# Mutating a helical minibinder against ribosome-binding factor A

A tryptophan, lying one helical turn from a tyrosine, marked one end of the binding site on ribosome-binding factor A from Buchnera aphidicola subsp. Baizongia pistaciae. From there the site ran across β-strands to a loop and a helix near the C-terminus. The binder was a 65-residue chain of three helices.

Target sequence: MQKLNRSFKISNEIKKKISWIICYQLCDPRLFNILISVSSVNLSRDFSYAKIYVSILNNKNISFKEILTILQNSSKHIRYLLAKGIFLRIIPTLHFCHDSSYVNGTKITNLINNVLYNK

Starting binder: SEEAKKQLRESWAFLLGMANNFMRTAAENPEEMKSPKGQKAFKRKMPILKQIAKDLYLIRKALNQ

Predicted structure:
Amino acid sequence: MQKLNRSFKISNEIKKKISWIICYQLCDPRLFNILISVSSVNLSRDFSYAKIYVSILNNKNISFKEILTILQNSSKHIRYLLAKGIFLRIIPTLHFCHDSSYVNGTKITNLINNVLYNK
Amino acid sequence: SEEAKKQLRESWAFLLGMANNFMRTAAENPEEMKSPKGQKAFKRKMPILKQIAKDLYLIRKALNQ
């Protein structure tokens, strides 16, 4: 009971810190006009590994696979920042996964214009 | 068309969720947001946040026709 509550608390803490890092600390210009939201964190039982599920809103002409690749190539830097902001005996390695939601912002704008102004 | 309106409602929910998550992350880190670095990072996202606000407004207009 207490051990399960501890794991949930640690996963939630990781989710909060990763959200801050992705949204506010990453300075990669390819991500500046992209919004990334952390949906969930799945932490392994031994805390050595974490799957980070993300939702993406993209206003650039860049594929979601490329965005995930940018995140994964940054994972060691993100892990370093996580280690600075959280007091854990073990800092998990990070794997970024798509949570099956991805939106091209241009598609939304086009849909709106079609409904408001065209057939 | 009903399919277009369904897609607009789904888009509205997605955009609102993304904006709310971004703002909640700022609210959860108040001391970091006070810093010049935090403010600069927030300002970098202003263009996409402004587009979200515009799209949310226009979607409500389209759905109310």

All structures and binding effects described here were predicted, and none was measured. Each variant was made from the reference, meaning the best design up to that point, and compared with it.

## M18→I

With M18→I, in the binder's first helix, computed binding stayed about level. Methionine had lain across the target's strand residues L35, I36, S37, S55, I56 and L57. The shorter, branched isoleucine lost I36 and S55 but kept the rest, which apparently sufficed. The starting design remained the reference.

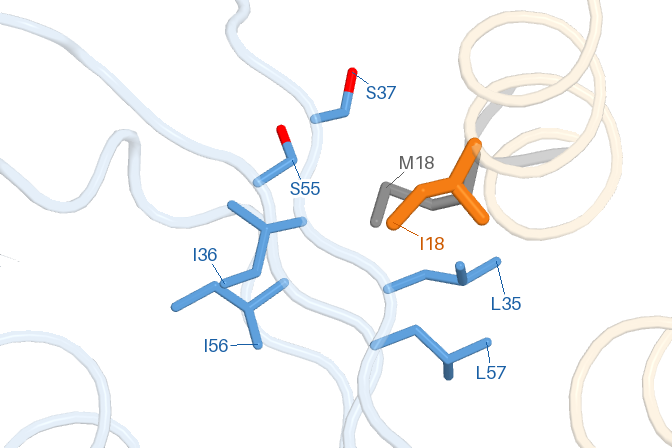
M18→I beside target L35, I36, S37, S55, I56 and L57, with the old side chain gray, the new one orange and target residues blue. Throughout, dashed lines are the polar contacts of just the one model drawn; the text counts only contacts that most of the models share.

## M18→H

Computed binding went up with M18→H. Histidine touched the same target residues as methionine and added hydrogen bonds to S37 and S55. Its ring nitrogens probably suited a patch where serine hydroxyls lay among hydrophobic groups, offering bonds that isoleucine could not make. Elsewhere, binder S11 gained a hydrogen bond to target Y102. This variant became the reference.

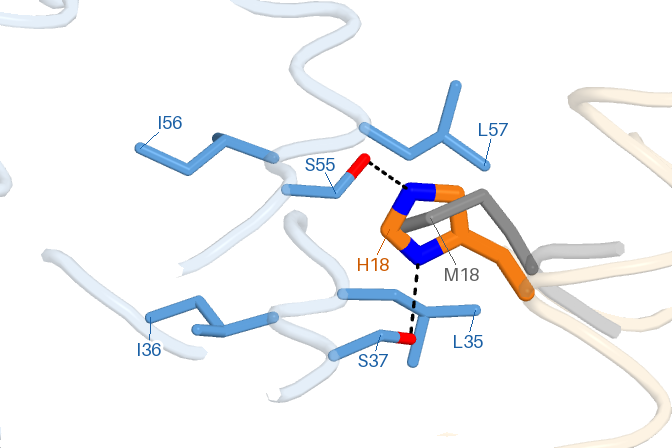
M18→H among target L35, I36, S37, S55, I56 and L57.

## S11→R

S11→R, also in the first helix, sent computed binding up. Serine had bonded to target Y102 and touched I108. Arginine gave up I108 but kept the Y102 bond, lay against Y102 and L111, and hydrogen-bonded to the backbone of N104 and T106. Its long chain and guanidinium donors seemed well matched to this target loop, outweighing contacts lost elsewhere with target I108 and I112. R11 was carried forward with H18.

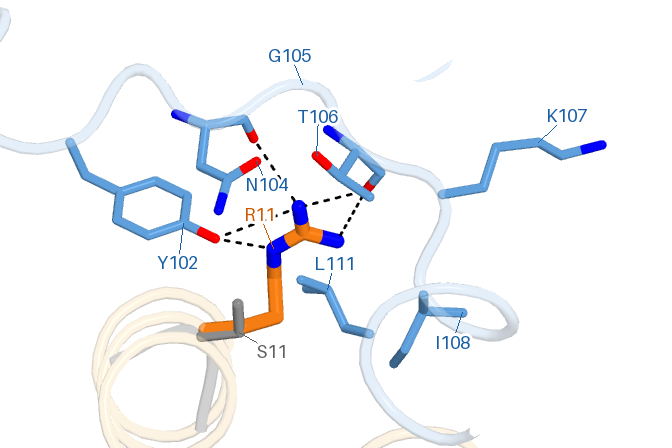
S11→R with target Y102, N104, G105, T106, K107, I108 and L111.

## L8→V

Shortening a first-helix side chain by L8→V left computed binding much the same. Leucine had met L111, I112 and V115 on the target's C-terminal helix, and valine reached only L111 and V115. The patch seemed to accept a smaller hydrophobic group. The reference kept L8.

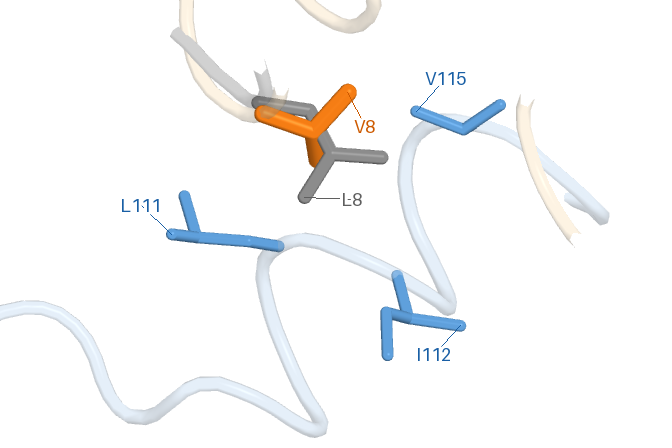
L8→V facing target L111, I112 and V115.

## A62→M

Computed binding went down sharply after A62→M, near the end of the third helix. Alanine had rested against target L116, whereas methionine found no stable contact. The binder shifted on the target, and its A4 and K5 came away from the C-terminal helix. The larger side chain probably did not fit in the original arrangement, and A62 was retained.

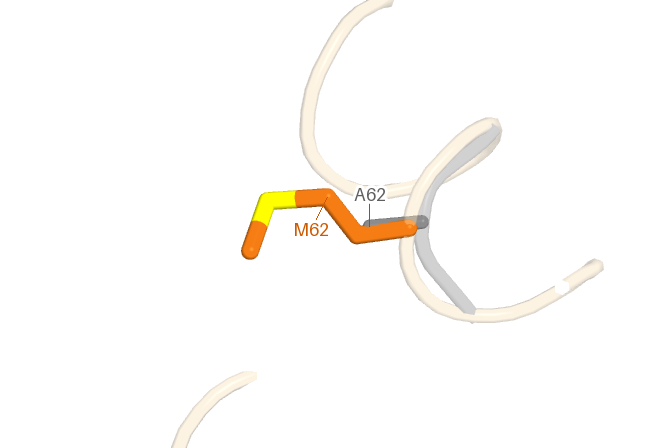
A62→M, with the old binder overlaid on the new pose and no target residue near enough to draw.

## K5→R

K5→R, early in the first helix, made no real difference to computed binding. Both lysine and arginine leaned on target V115, a nonpolar partner with little to gain from a different charged tip. The reference was unchanged.

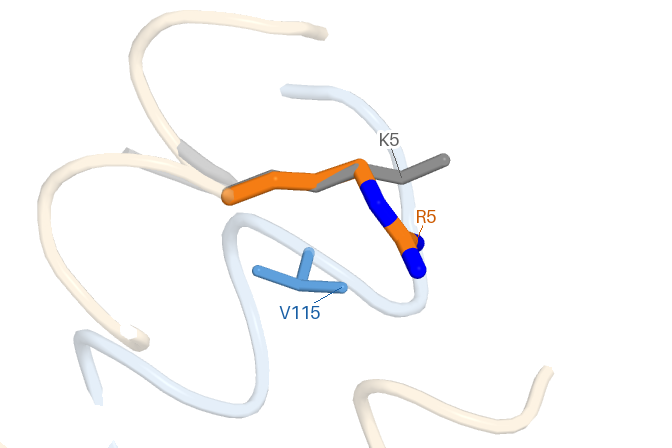
K5→R next to target V115.

## K45→F

When K45→F was made in the third helix, computed binding went down. Lysine had hydrogen-bonded to the target backbone at L31, F32 and I34 while touching L35. Phenylalanine kept only the L35 contact. An amino group can donate to backbone carbonyls and a phenyl ring cannot, which likely explained the decline. K45 stayed.

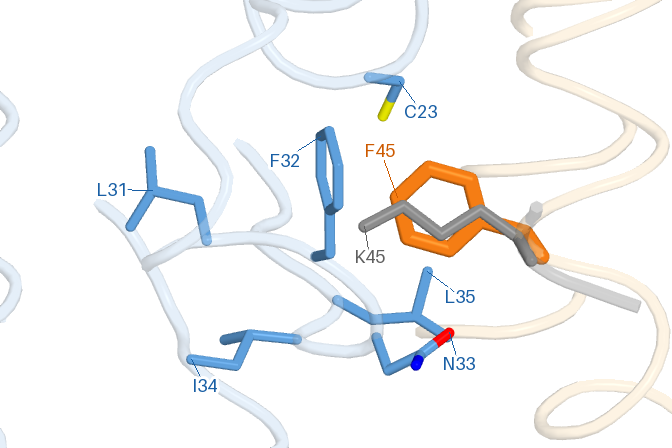
K45→F near target C23, L31, F32, N33, I34 and L35.

## R11→Q

R11→Q brought computed binding down. Glutamine hydrogen-bonded to target Y102 and N104 and touched I108, but lacked arginine's backbone bonds to N104 and T106 and its contact with L111. Together with the serine result, this suggested that polarity alone was not enough, and that the loop rewarded arginine's reach and donor groups. The reference kept R11.

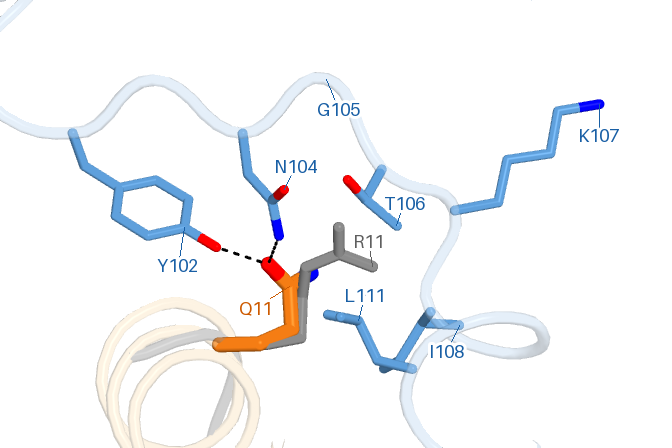
R11→Q with target Y102, N104, G105, T106, K107, I108 and L111.

## A41→V

Computed binding held roughly steady with A41→V in the third helix. Valine touched target Y24 as alanine had, while the neighboring binder residue F42 lost that ring. The added bulk may simply have traded one contact for another, and it was not adopted.

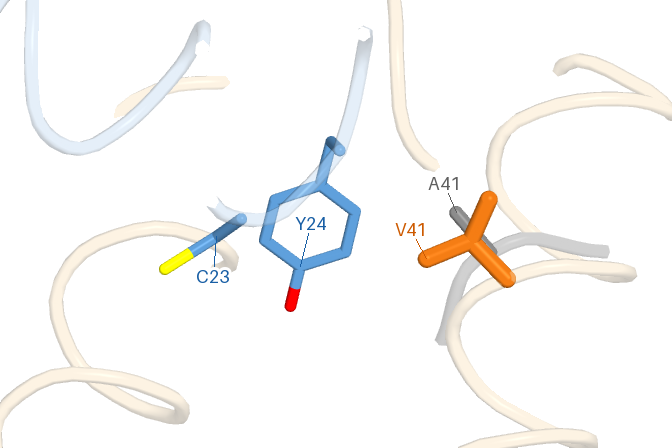
A41→V beside target C23 and Y24.

## G38→A

With G38→A, also in the third helix, computed binding went up. Glycine had only grazed target Y24, whereas alanine's methyl group settled against W20. The adjacent binder residue K37 also gained a hydrogen bond to the backbone of target Q25. The methyl probably filled a small space beside the indole ring, and alanine's preference for helices may have helped. A38 joined R11 and H18 in the reference.

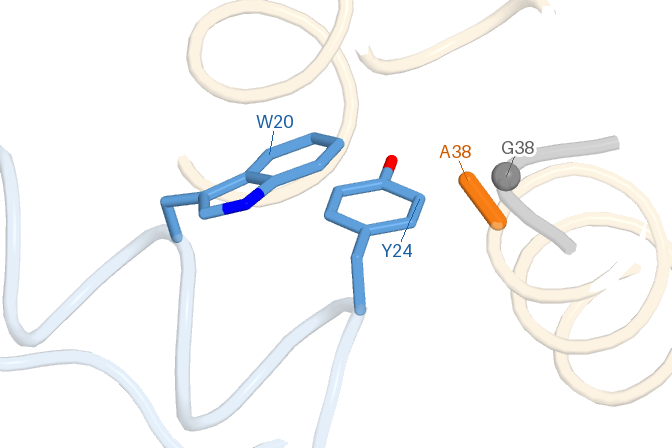
G38→A by target W20 and Y24.

## D55→S

D55→S, farther along the third helix, left computed binding about where it was. Aspartate had touched target I108, which serine scarcely reached. A carboxylate beside a hydrocarbon side chain had presumably contributed little. The mutation was not kept.

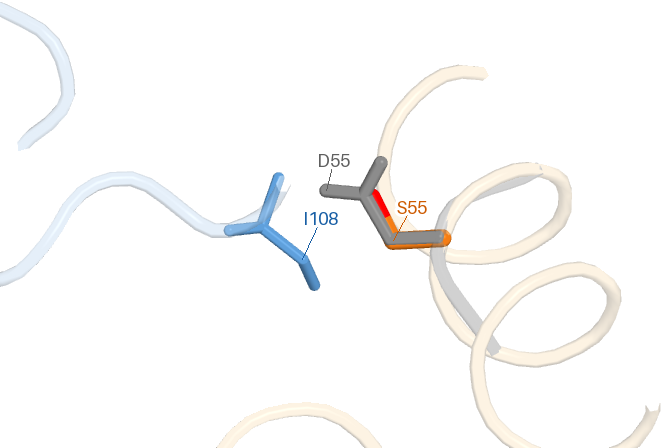
D55→S near target I108.

## I52→V

No clear change in computed binding followed I52→V, in the same helix. Isoleucine had pressed against target L57, and valine only brushed it. Several other binder residues covered L57, perhaps making this contact dispensable. The reference retained I52.

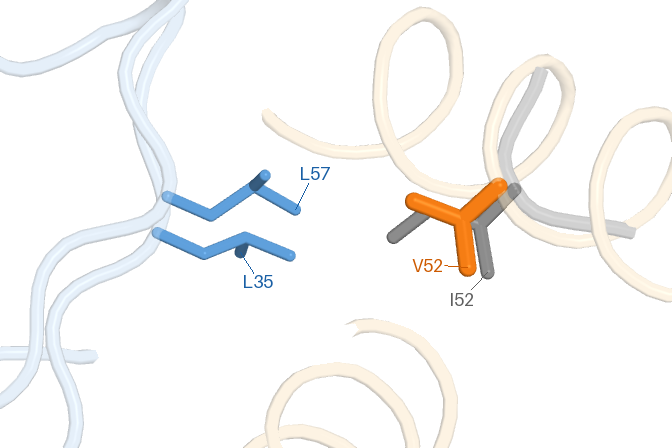
I52→V opposite target L35 and L57.

## F14→H

After F14→H in the first helix, computed binding was essentially unchanged. Phenylalanine had spanned target L57 and Y102, while histidine met only Y102. Unlike histidine at binder position 18, it formed no hydrogen bond to the target, which may explain the lack of benefit. F14 stayed.

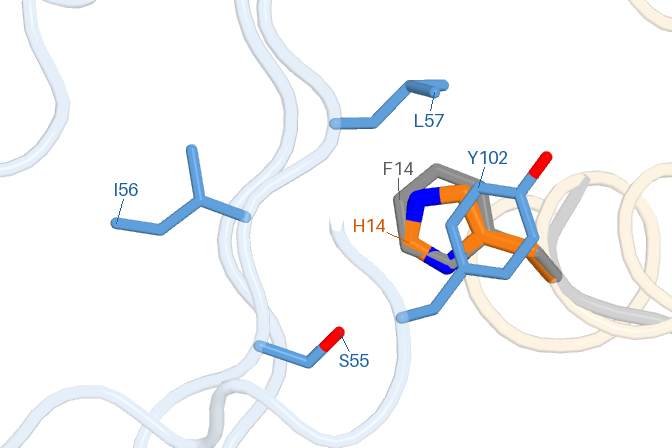
F14→H with target S55, I56, L57 and Y102.

## A26→R

A26→R, late in the first helix, had little effect on computed binding. Arginine lay against target Y24 just as alanine had, so the position evidently had room for a long side chain but offered it no new partner. The reference stood.

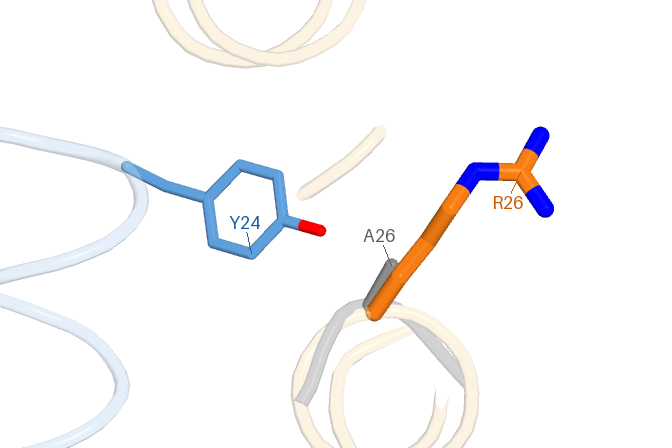
A26→R alongside target Y24.

## F42→Y

Computed binding stayed about the same with F42→Y in the third helix. Either ring rested against target Y24, and the added hydroxyl made no hydrogen bond to the target. F42 was retained.

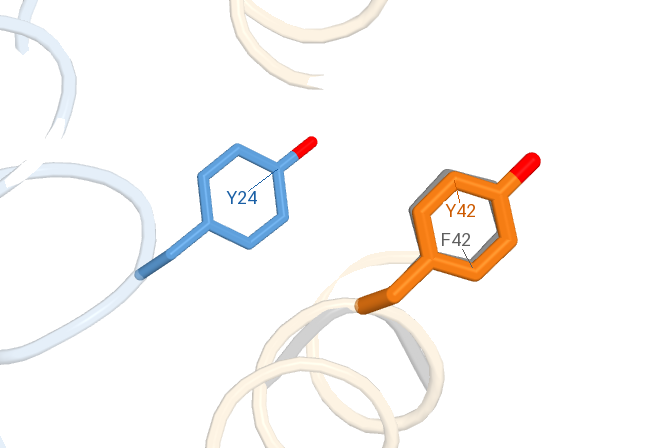
F42→Y against target Y24.

## A26→D

A26→D took computed binding down. Aspartate replaced alanine's nonpolar contact with a hydrogen bond to target Y24, but binder F22 lost both its backbone bond to Y24 and its contact with target L35. Since arginine had been tolerated, neither size nor charge in general seemed responsible. More likely the short carboxylate competed for the tyrosine and disturbed its other interactions. A26 stayed.

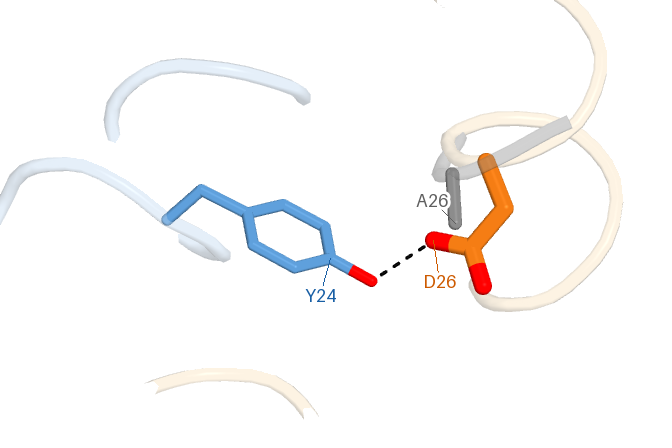
A26→D alongside target Y24.

## Q7→R

With Q7→R in the first helix, computed binding hardly moved. Glutamine had skimmed target N104 and L111, and arginine skimmed only L111. The position seemed too peripheral to engage the loop as binder R11 did, and the mutation was not kept.

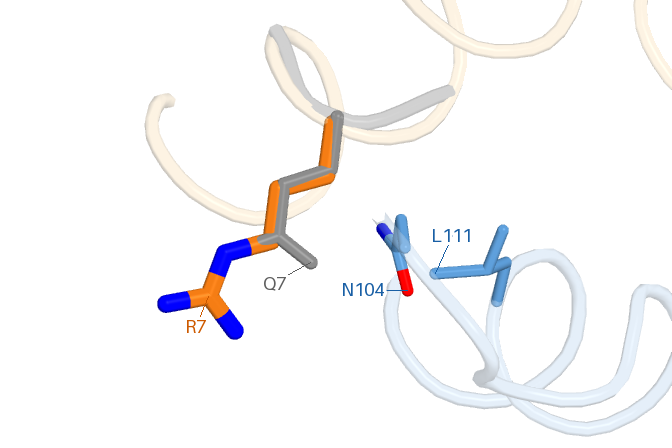
Q7→R near target N104 and L111.

## The final design

The best design was S11→R + M18→H + G38→A, and its computed binding was far above that of the starting binder.

Final binder: SEEAKKQLRERWAFLLGHANNFMRTAAENPEEMKSPKAQKAFKRKMPILKQIAKDLYLIRKALNQ

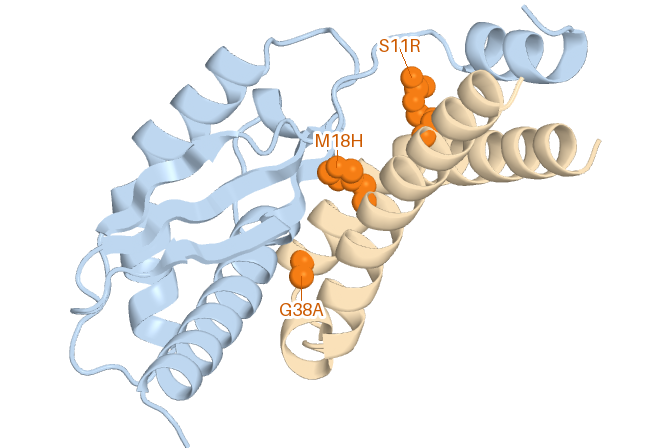
The final complex, with the target pale blue, the binder pale orange and side chains that differ from the start shown as orange spheres.

## What the predictions favored

The predictions favored side chains able to hydrogen-bond at particular sites within a largely nonpolar interface. Histidine at binder position 18 matched target S37 and S55, arginine at 11 reached the loop from Y102 to T106, and lysine at 45 engaged the backbone at L31, F32 and I34.

Around target W20 and Y24, they favored alanine over glycine at binder position 38, with binder F22 and an aromatic ring at 42 lying against the tyrosine. Hydrophobic residues at binder positions 8 and 52 could be shortened with little predicted cost, and arginine at 5, 7 or 26 added nothing evident.

The choices to avoid were phenylalanine in place of the backbone-binding lysine at binder position 45, a shorter polar residue at 11, aspartate at 26 and, above all, methionine at 62, where a small alanine suited the close approach to target L116.